User: The target is an arthropod protein of the lipocalin / cytosolic fatty-acid binding family: MGNAATPTVEITLEGDTYAMKTITAFKTTEIKFKLGEEFEETTADGRVVKSTVTLDGNKMTHSQVGDKEKKEKDSVLLREFTDTEMLMECKVDDIVSKRVYKRQD

The starting antibody Fv, numbered sequentially along each chain, is: VH: EVKLQESGGGLVQPGGSLKLSCATSGFDISKYDLYWVRQTPEKRLEWVAYIGVLVFMRYYPDTVKGRFTISRDNAKNTLYLQMSRLKSEDTAMYYCARGGNGREPAYWGQGTTVTVSS VL: DIVLTQSPSSLSASLGDTITITCHASQNVKNFLSWYQQKPGNIPKLLIYKASNLHTGVPSRFSGSGSGTGFTLTISSLQPEDIATYYCQQHLSLPLTFGGGTKLEIK

Predicted starting complex, target first:
Amino acid sequence: MGNAATPTVEITLEGDTYAMKTITAFKTTEIKFKLGEEFEETTADGRVVKSTVTLDGNKMTHSQVGDKEKKEKDSVLLREFTDTEMLMECKVDDIVSKRVYKRQD
Amino acid sequence: EVKLQESGGGLVQPGGSLKLSCATSGFDISKYDLYWVRQTPEKRLEWVAYIGVLVFMRYYPDTVKGRFTISRDNAKNTLYLQMSRLKSEDTAMYYCARGGNGREPAYWGQGTTVTVSS
Amino acid sequence: DIVLTQSPSSLSASLGDTITITCHASQNVKNFLSWYQQKPGNIPKLLIYKASNLHTGVPSRFSGSGSGTGFTLTISSLQPEDIATYYCQQHLSLPLTFGGGTKLEIK
């Protein structure tokens, strides 16, 4: 895809709940979570997964556990934040994909 | 045992600058939100800076925005507050604090006094 | 900005009494309200977080209640060491704000 605009990420915090919005050329998604607490998430491709998000410094680990009854695979999204960007790595088994997002306030 | 200790306060003229330090021990600083809160001579408590676990999450009230900068050095277990263009109304006891179970400022240091006087 | 109004501003009570201090928020803060104790000459110390949870090491004679815009700190069986100023604080949204304090004296 020739991307005319860099994908962006916005993170806000209200009380103890994070809201993370990701904005690409064709899609905007949002998840809300408390660190370390499992929540239900619908992925962009329509899977319903059990997710947990944790932080270690500027590194966020976002685990997605697939429905074993449907033989859906697990995925892990690793996000590293700088002052201006987020680098995201998505791992499913041995397959790794990477994206760069610009941070929005 | 959670400990925080501020340093770097003092007397400074209006328009001056000062950098406060907060040495921490007894916890992994990288896992927690961190705060600066000040107490005025009138005993009012005022929040002045926040830095999140994600270090780009830095927030300030309008009263200090653009003049104060919070930062953290996780490797040195230290929190900082850089203050510039100081005004007489910035005179206060400055506390650093670690977030608690509800994310509130829960564990406070002993404070360091900043006096802005001409 | 969310304004927190404490009532009363000062109060005098006897040892053994039960007293209440209120905190009114100008906007709904859900349960993101904390209470702090500052004894004379000392630093503020957390008593109650998320409206009703005791912070570690706080005696059970302290309790908090409320949600939304109205909150109460209750101190039962007052002890001499309870002489302090008490502050409420909201952390639902920025800017984080504190109440003006309630000064407790024991006669």

Model: All structures and binding outcomes here are computed predictions, with no experimental measurement behind them.

User: What does heavy-chain K31T+R103Y do?

Model: Lys31 grazes target Asp56, and Arg103 rests against target Leu13 and Asp16. The variant scores level with the start, which remains the reference. Thr31 makes no lasting contact, but Tyr103 keeps both of arginine's partners, suggesting that another large side chain can serve here.

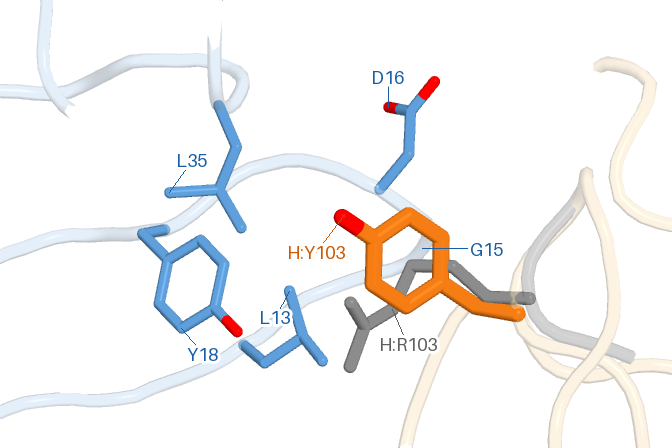
Heavy-chain R103Y near target Leu13, Asp16 and Tyr18, with the old side chain gray, the new one orange and target residues blue. Each close-up shows one of several predicted models, with close polar atoms joined by dashes; only those that persist from model to model count as bonds in the text.

User: And light-chain L94F?

Model: Leu94 has no consistent target contact. This swap scores above the reference and is carried forward. Phe94 only brushes target Leu13, but heavy-chain Met57 gains target Leu13 and Tyr18, and heavy-chain Arg103 also reaches Tyr18. The ring may help indirectly, by settling neighboring loops.

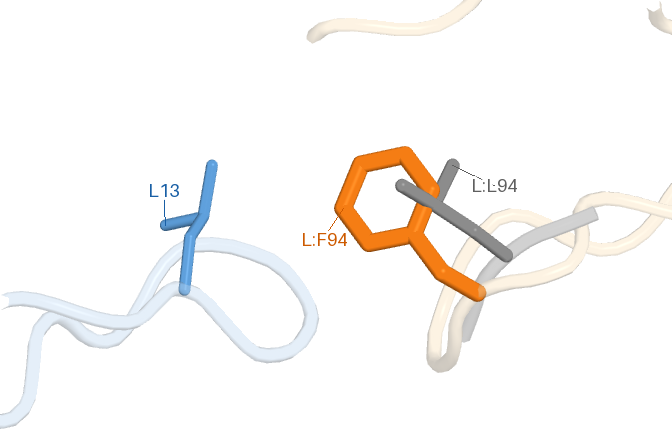
Light-chain L94F beside target Leu13.

User: What about heavy-chain Y50L+F56Y with light-chain L92G?

Model: Tyr50 grazes target Leu13, and Phe56 lies against target Ile11 and Phe81. Leu92 contacts target Glu14 and forms a backbone hydrogen bond with target Gly15. The variant is far inferior by the score. No reliable binding arrangement emerges, so contacts cannot show which swap is responsible.

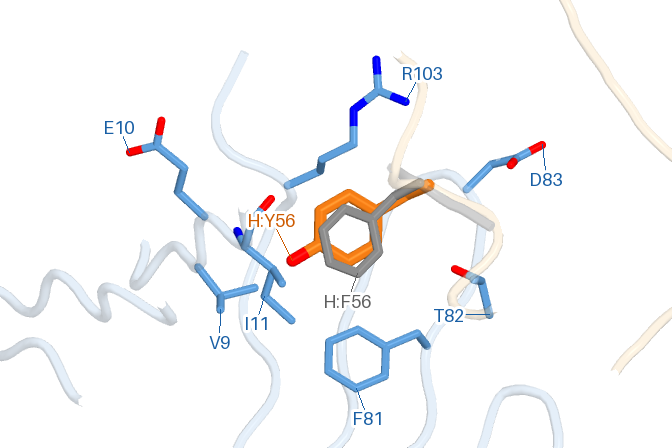
Heavy-chain F56Y with target Ile11, Phe81 and their neighbors.

User: How does heavy-chain Y59D with light-chain L92Y fare?

Model: Tyr59 skims target Ile11, Thr12 and Leu13, while Leu92 holds target Glu14 and Gly15. The pair scores below the reference. Tyr92 preserves leucine's contacts, whereas Asp59 loses touch with the target. Replacing a ring with a short, charged side chain may be the cost, though neither swap is isolated.

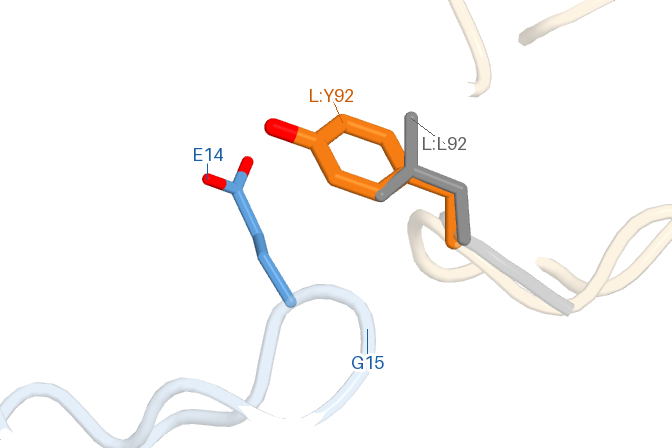
Light-chain L92Y beside target Glu14 and Gly15.

User: And light-chain F32I alone?

Model: Phe32 covers target Gly15 and Asp16. Isoleucine is inferior by the score. It just reaches Gly15 and loses Asp16, probably because a branched side chain cannot lie across this loop as a flat ring does.

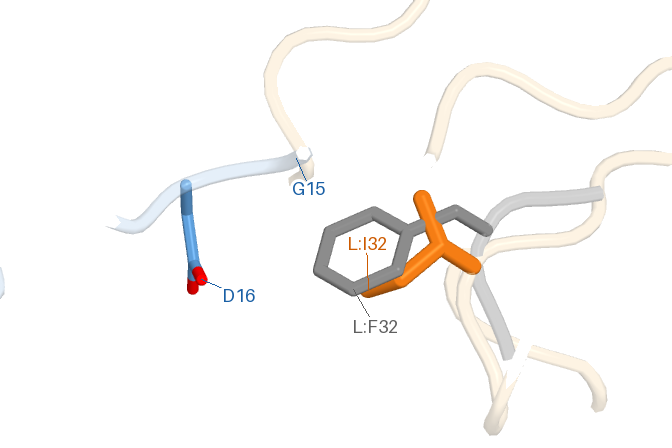
Light-chain F32I beside target Gly15 and Asp16.

User: What happens with heavy-chain V55S+M57L?

Model: Val55 touches target Thr82, and Met57 spans target Ile11, Thr12, Leu13 and Tyr18. The variant is superior by the score and becomes the reference. Ser55 makes a backbone hydrogen bond to target Asn58, and Leu57 retains Ile11 and Tyr18. Serine may suit its polar surroundings, and the less flexible leucine its hydrophobic patch, but their contributions cannot be separated.

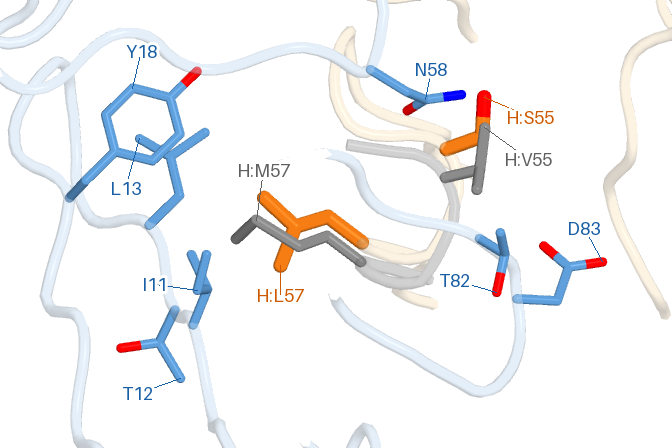
Heavy-chain V55S+M57L with target Ile11, Tyr18, Asn58 and Thr82.

User: What about heavy-chain S30N?

Model: Ser30 makes glancing contact with target Gly57. The score hardly moves, and the reference stands. Asn30 also brushes target Asp56, apparently too lightly to matter.

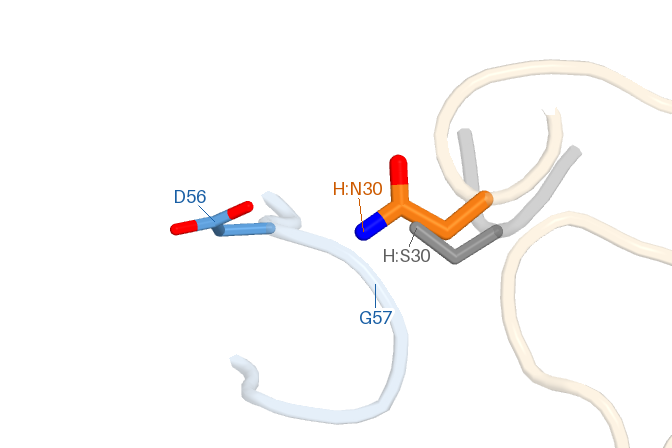
Heavy-chain S30N near target Asp56 and Gly57.

User: And heavy-chain S30H?

Model: This replaces the same serine beside target Gly57. It ties with the reference and is not kept. His30 hydrogen-bonds to target Asp56, but heavy-chain Lys31 loses its salt bridge to that residue, so one interaction may simply replace another.

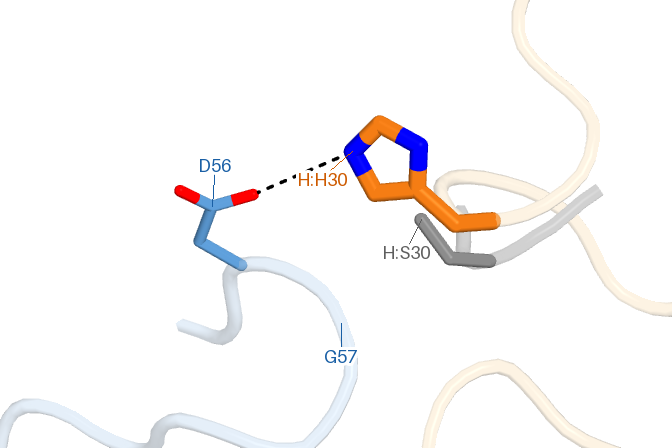
Heavy-chain S30H near target Asp56 and Gly57.

User: How does light-chain F32L+K50R do?

Model: Phe32 lies over target Gly15 and Asp16, and Lys50 forms a salt bridge with that aspartate. Together the swaps score far below the reference. Leu32 only skims the loop, and Arg50 has no stable contact despite keeping the charge. The heavy-chain Arg58 salt bridge to target Asp83 also disappears, so loosening one loop may shift the whole interface.

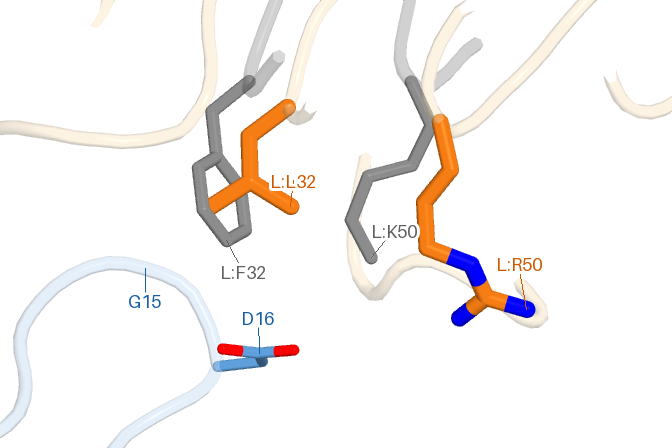
Light-chain F32L+K50R near target Gly15 and Asp16.

User: What about heavy-chain S55V+L57I with light-chain L92I?

Model: Ser55 bonds through its backbone to target Asn58, Leu57 meets target Ile11 and Tyr18, and Leu92 holds target Glu14 and Gly15. This variant scores below the reference. Ile57 keeps its partners, but Val55 loses the bond, and Ile92 loses Glu14 while staying bonded to Gly15. Branching close to the backbone may fit poorly at either site.

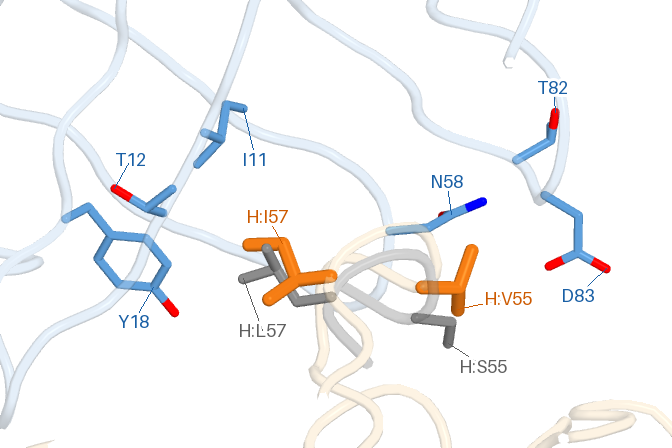
Heavy-chain S55V+L57I with target Ile11, Tyr18, Asn58 and Asp83.

User: And heavy-chain S55L+R103E with light-chain L92M?

Model: Ser55 and Leu92 start with those same contacts. Heavy-chain Arg103 lies against target Leu13, Asp16 and Tyr18, hydrogen-bonding to the tyrosine. By the score, the variant is far inferior. Met92 preserves leucine's contacts, Leu55 trades target Asn58 for Thr82, and Glu103 merely grazes target Leu13 and Gly15. Repulsion from target Asp16 plausibly contributes.

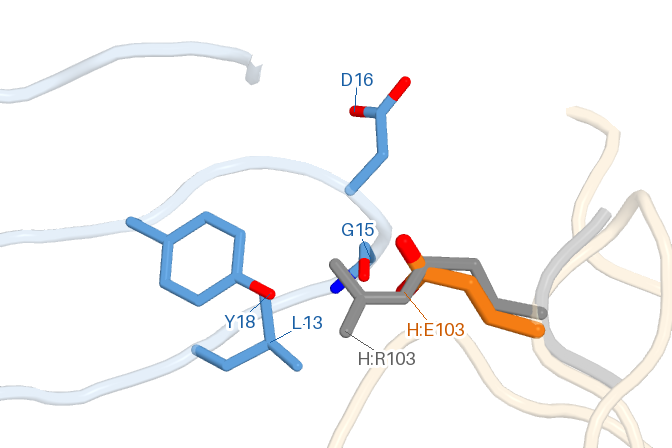
Heavy-chain R103E near target Leu13, Gly15, Asp16 and Tyr18.

User: What comes of heavy-chain Y59F+G102D with light-chain L96W?

Model: Tyr59 hydrogen-bonds to the backbone of target Leu13, while Gly102 and Leu96 have no persistent target contact. The combination scores above the reference and replaces it. Phe59 rests on target Thr12, and neither Asp102 nor Trp96 engages the target. Heavy-chain Phe56 gains target Val9, Thr84 and Glu85, while heavy-chain Lys31 and Val53 lose contacts. A shift that seats Phe56 better could explain the gain, but no single swap can be credited.

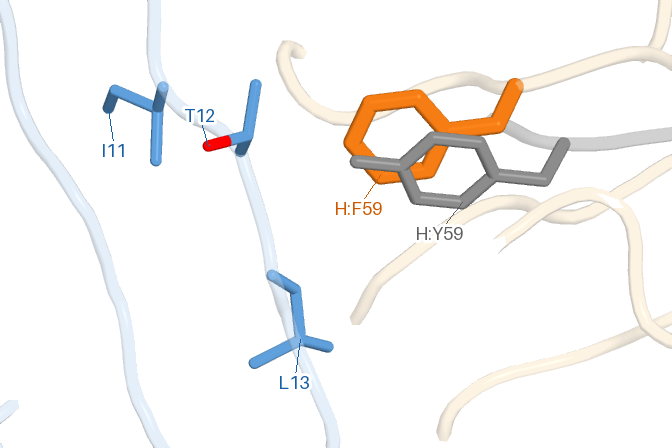
Heavy-chain Y59F beside target Ile11, Thr12 and Leu13.

User: What about heavy-chain S55V+F59Y+R103G?

Model: Ser55 now hydrogen-bonds to target Asp83, Phe59 touches target Thr12, and Arg103 engages target Leu13 and Tyr18. The result scores far below the reference. Tyr59 regains its bond to Leu13, but Val55 only brushes Asp83, Gly103 has no steady partner, and heavy-chain Phe56 loses its added contacts. Removing the serine hydroxyl and the arginine side chain probably outweighs the restored bond.

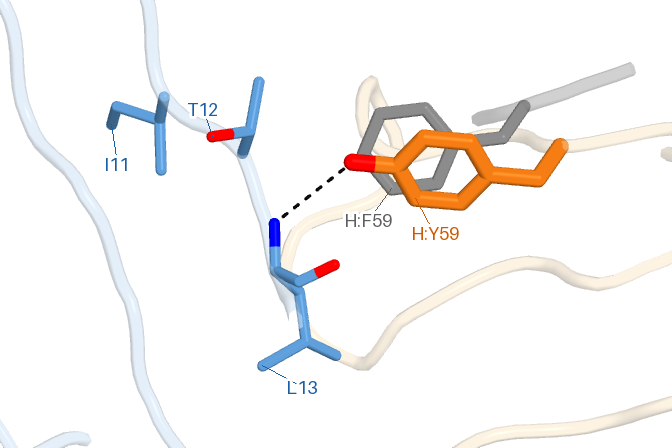
Heavy-chain F59Y beside target Ile11, Thr12 and Leu13.

User: And heavy-chain S55A with light-chain L92I+F94H?

Model: Ser55 bonds to target Asp83, Leu92 holds target Glu14 and Gly15, and Phe94 grazes target Leu13. This set is far inferior by the score. Ala55 cannot make serine's bond, Ile92 loses Glu14, and His94 still brushes Leu13. Heavy-chain Phe56 again loses target Val9, Thr84 and Glu85, so several losses may add up.

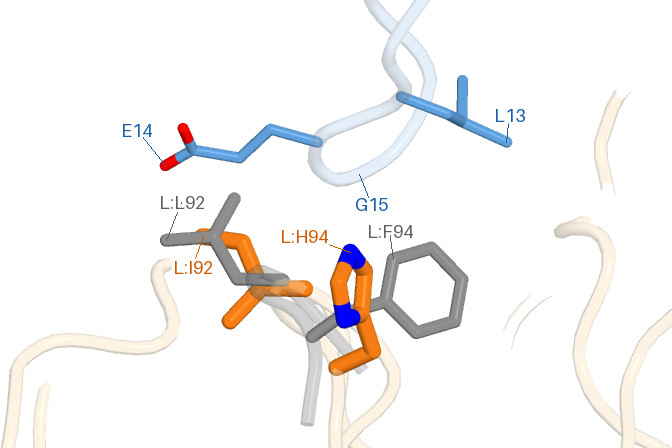
Light-chain L92I+F94H beside target Leu13, Glu14 and Gly15.

User: How about heavy-chain V53L with light-chain S93T+F94L?

Model: Val53 skims target Gly57 and Asn58, Ser93 hydrogen-bonds to target Glu14, and Phe94 grazes target Leu13. The variant scores about even, leaving the reference in place. Leu53 reaches target Leu55, Thr93 keeps the bond, and Leu94 still brushes Leu13. The added packing may offset losing the ring, or the ring may matter less in this setting.

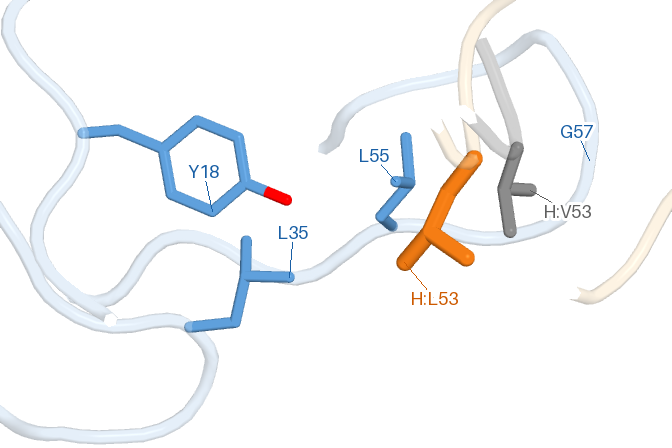
Heavy-chain V53L near target Leu55 and Gly57.

User: And heavy-chain L54A?

Model: Leu54 nestles against target Leu55, Asn58 and Phe81. Alanine scores below the reference. It retains only Leu55, and heavy-chain Phe56 moves onto target Leu55 and Asn58, giving up Val9, Thr84 and Glu85. Leucine's bulk probably both fills this site and positions the neighboring ring.

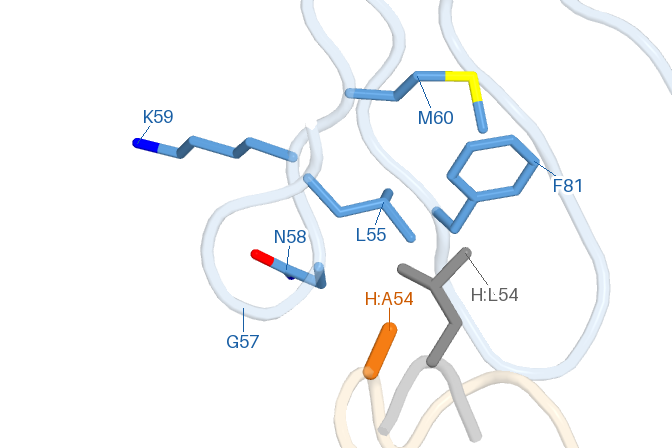
Heavy-chain L54A with target Leu55, Asn58 and Phe81.

User: Which design is best overall, and what does this target want?

Model: The best carries heavy-chain V55S+M57L+Y59F+G102D and light-chain L94F+L96W. It scores far above the start, with a confidently predicted interface: VH: EVKLQESGGGLVQPGGSLKLSCATSGFDISKYDLYWVRQTPEKRLEWVAYIGVLSFLRFYPDTVKGRFTISRDNAKNTLYLQMSRLKSEDTAMYYCARGGNDREPAYWGQGTTVTVSS VL: DIVLTQSPSSLSASLGDTITITCHASQNVKNFLSWYQQKPGNIPKLLIYKASNLHTGVPSRFSGSGSGTGFTLTISSLQPEDIATYYCQQHLSFPWTFGGGTKLEIK

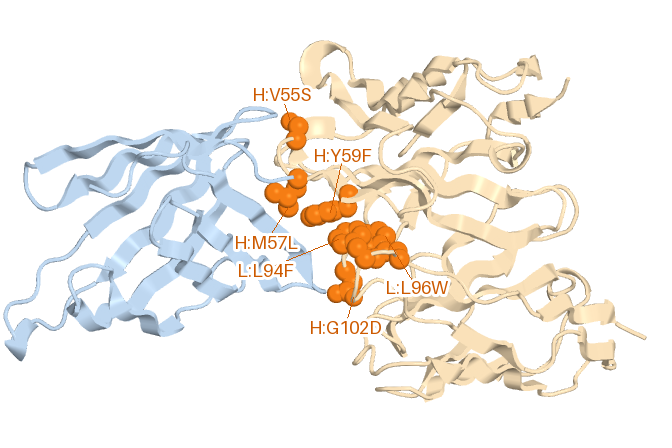
The final complex, with the target pale blue, the binder pale orange and side chains that differ from the start as orange spheres.

The predictions favor a largely hydrophobic heavy-chain CDR-H2: Leu54 against target Leu55 and Phe81, Phe56 over target Val9, Ile11 and Phe81, Leu57 against target Ile11 and Tyr18, and Phe59 on target Thr12. Small, polar heavy-chain Ser55 and the nearby Arg58 hydrogen-bond to target Asp83. Heavy-chain position 103 appears to need a large side chain for target Leu13, with arginine also bonding to target Tyr18.

Around target Glu14, Gly15 and Asp16, the predictions favor an aromatic ring at light-chain 32, leucine at 92 and a hydroxyl at 93. Light-chain Phe94 helps on its own but may be replaceable.

The clearest swaps to avoid are heavy-chain L54A and light-chain F32I, each unfavorable alone. Evidence from combined swaps also cautions against nonpolar residues at heavy-chain 55, aspartate at heavy-chain 59, glutamate or glycine at heavy-chain 103, and replacing light-chain Lys50 or Leu92.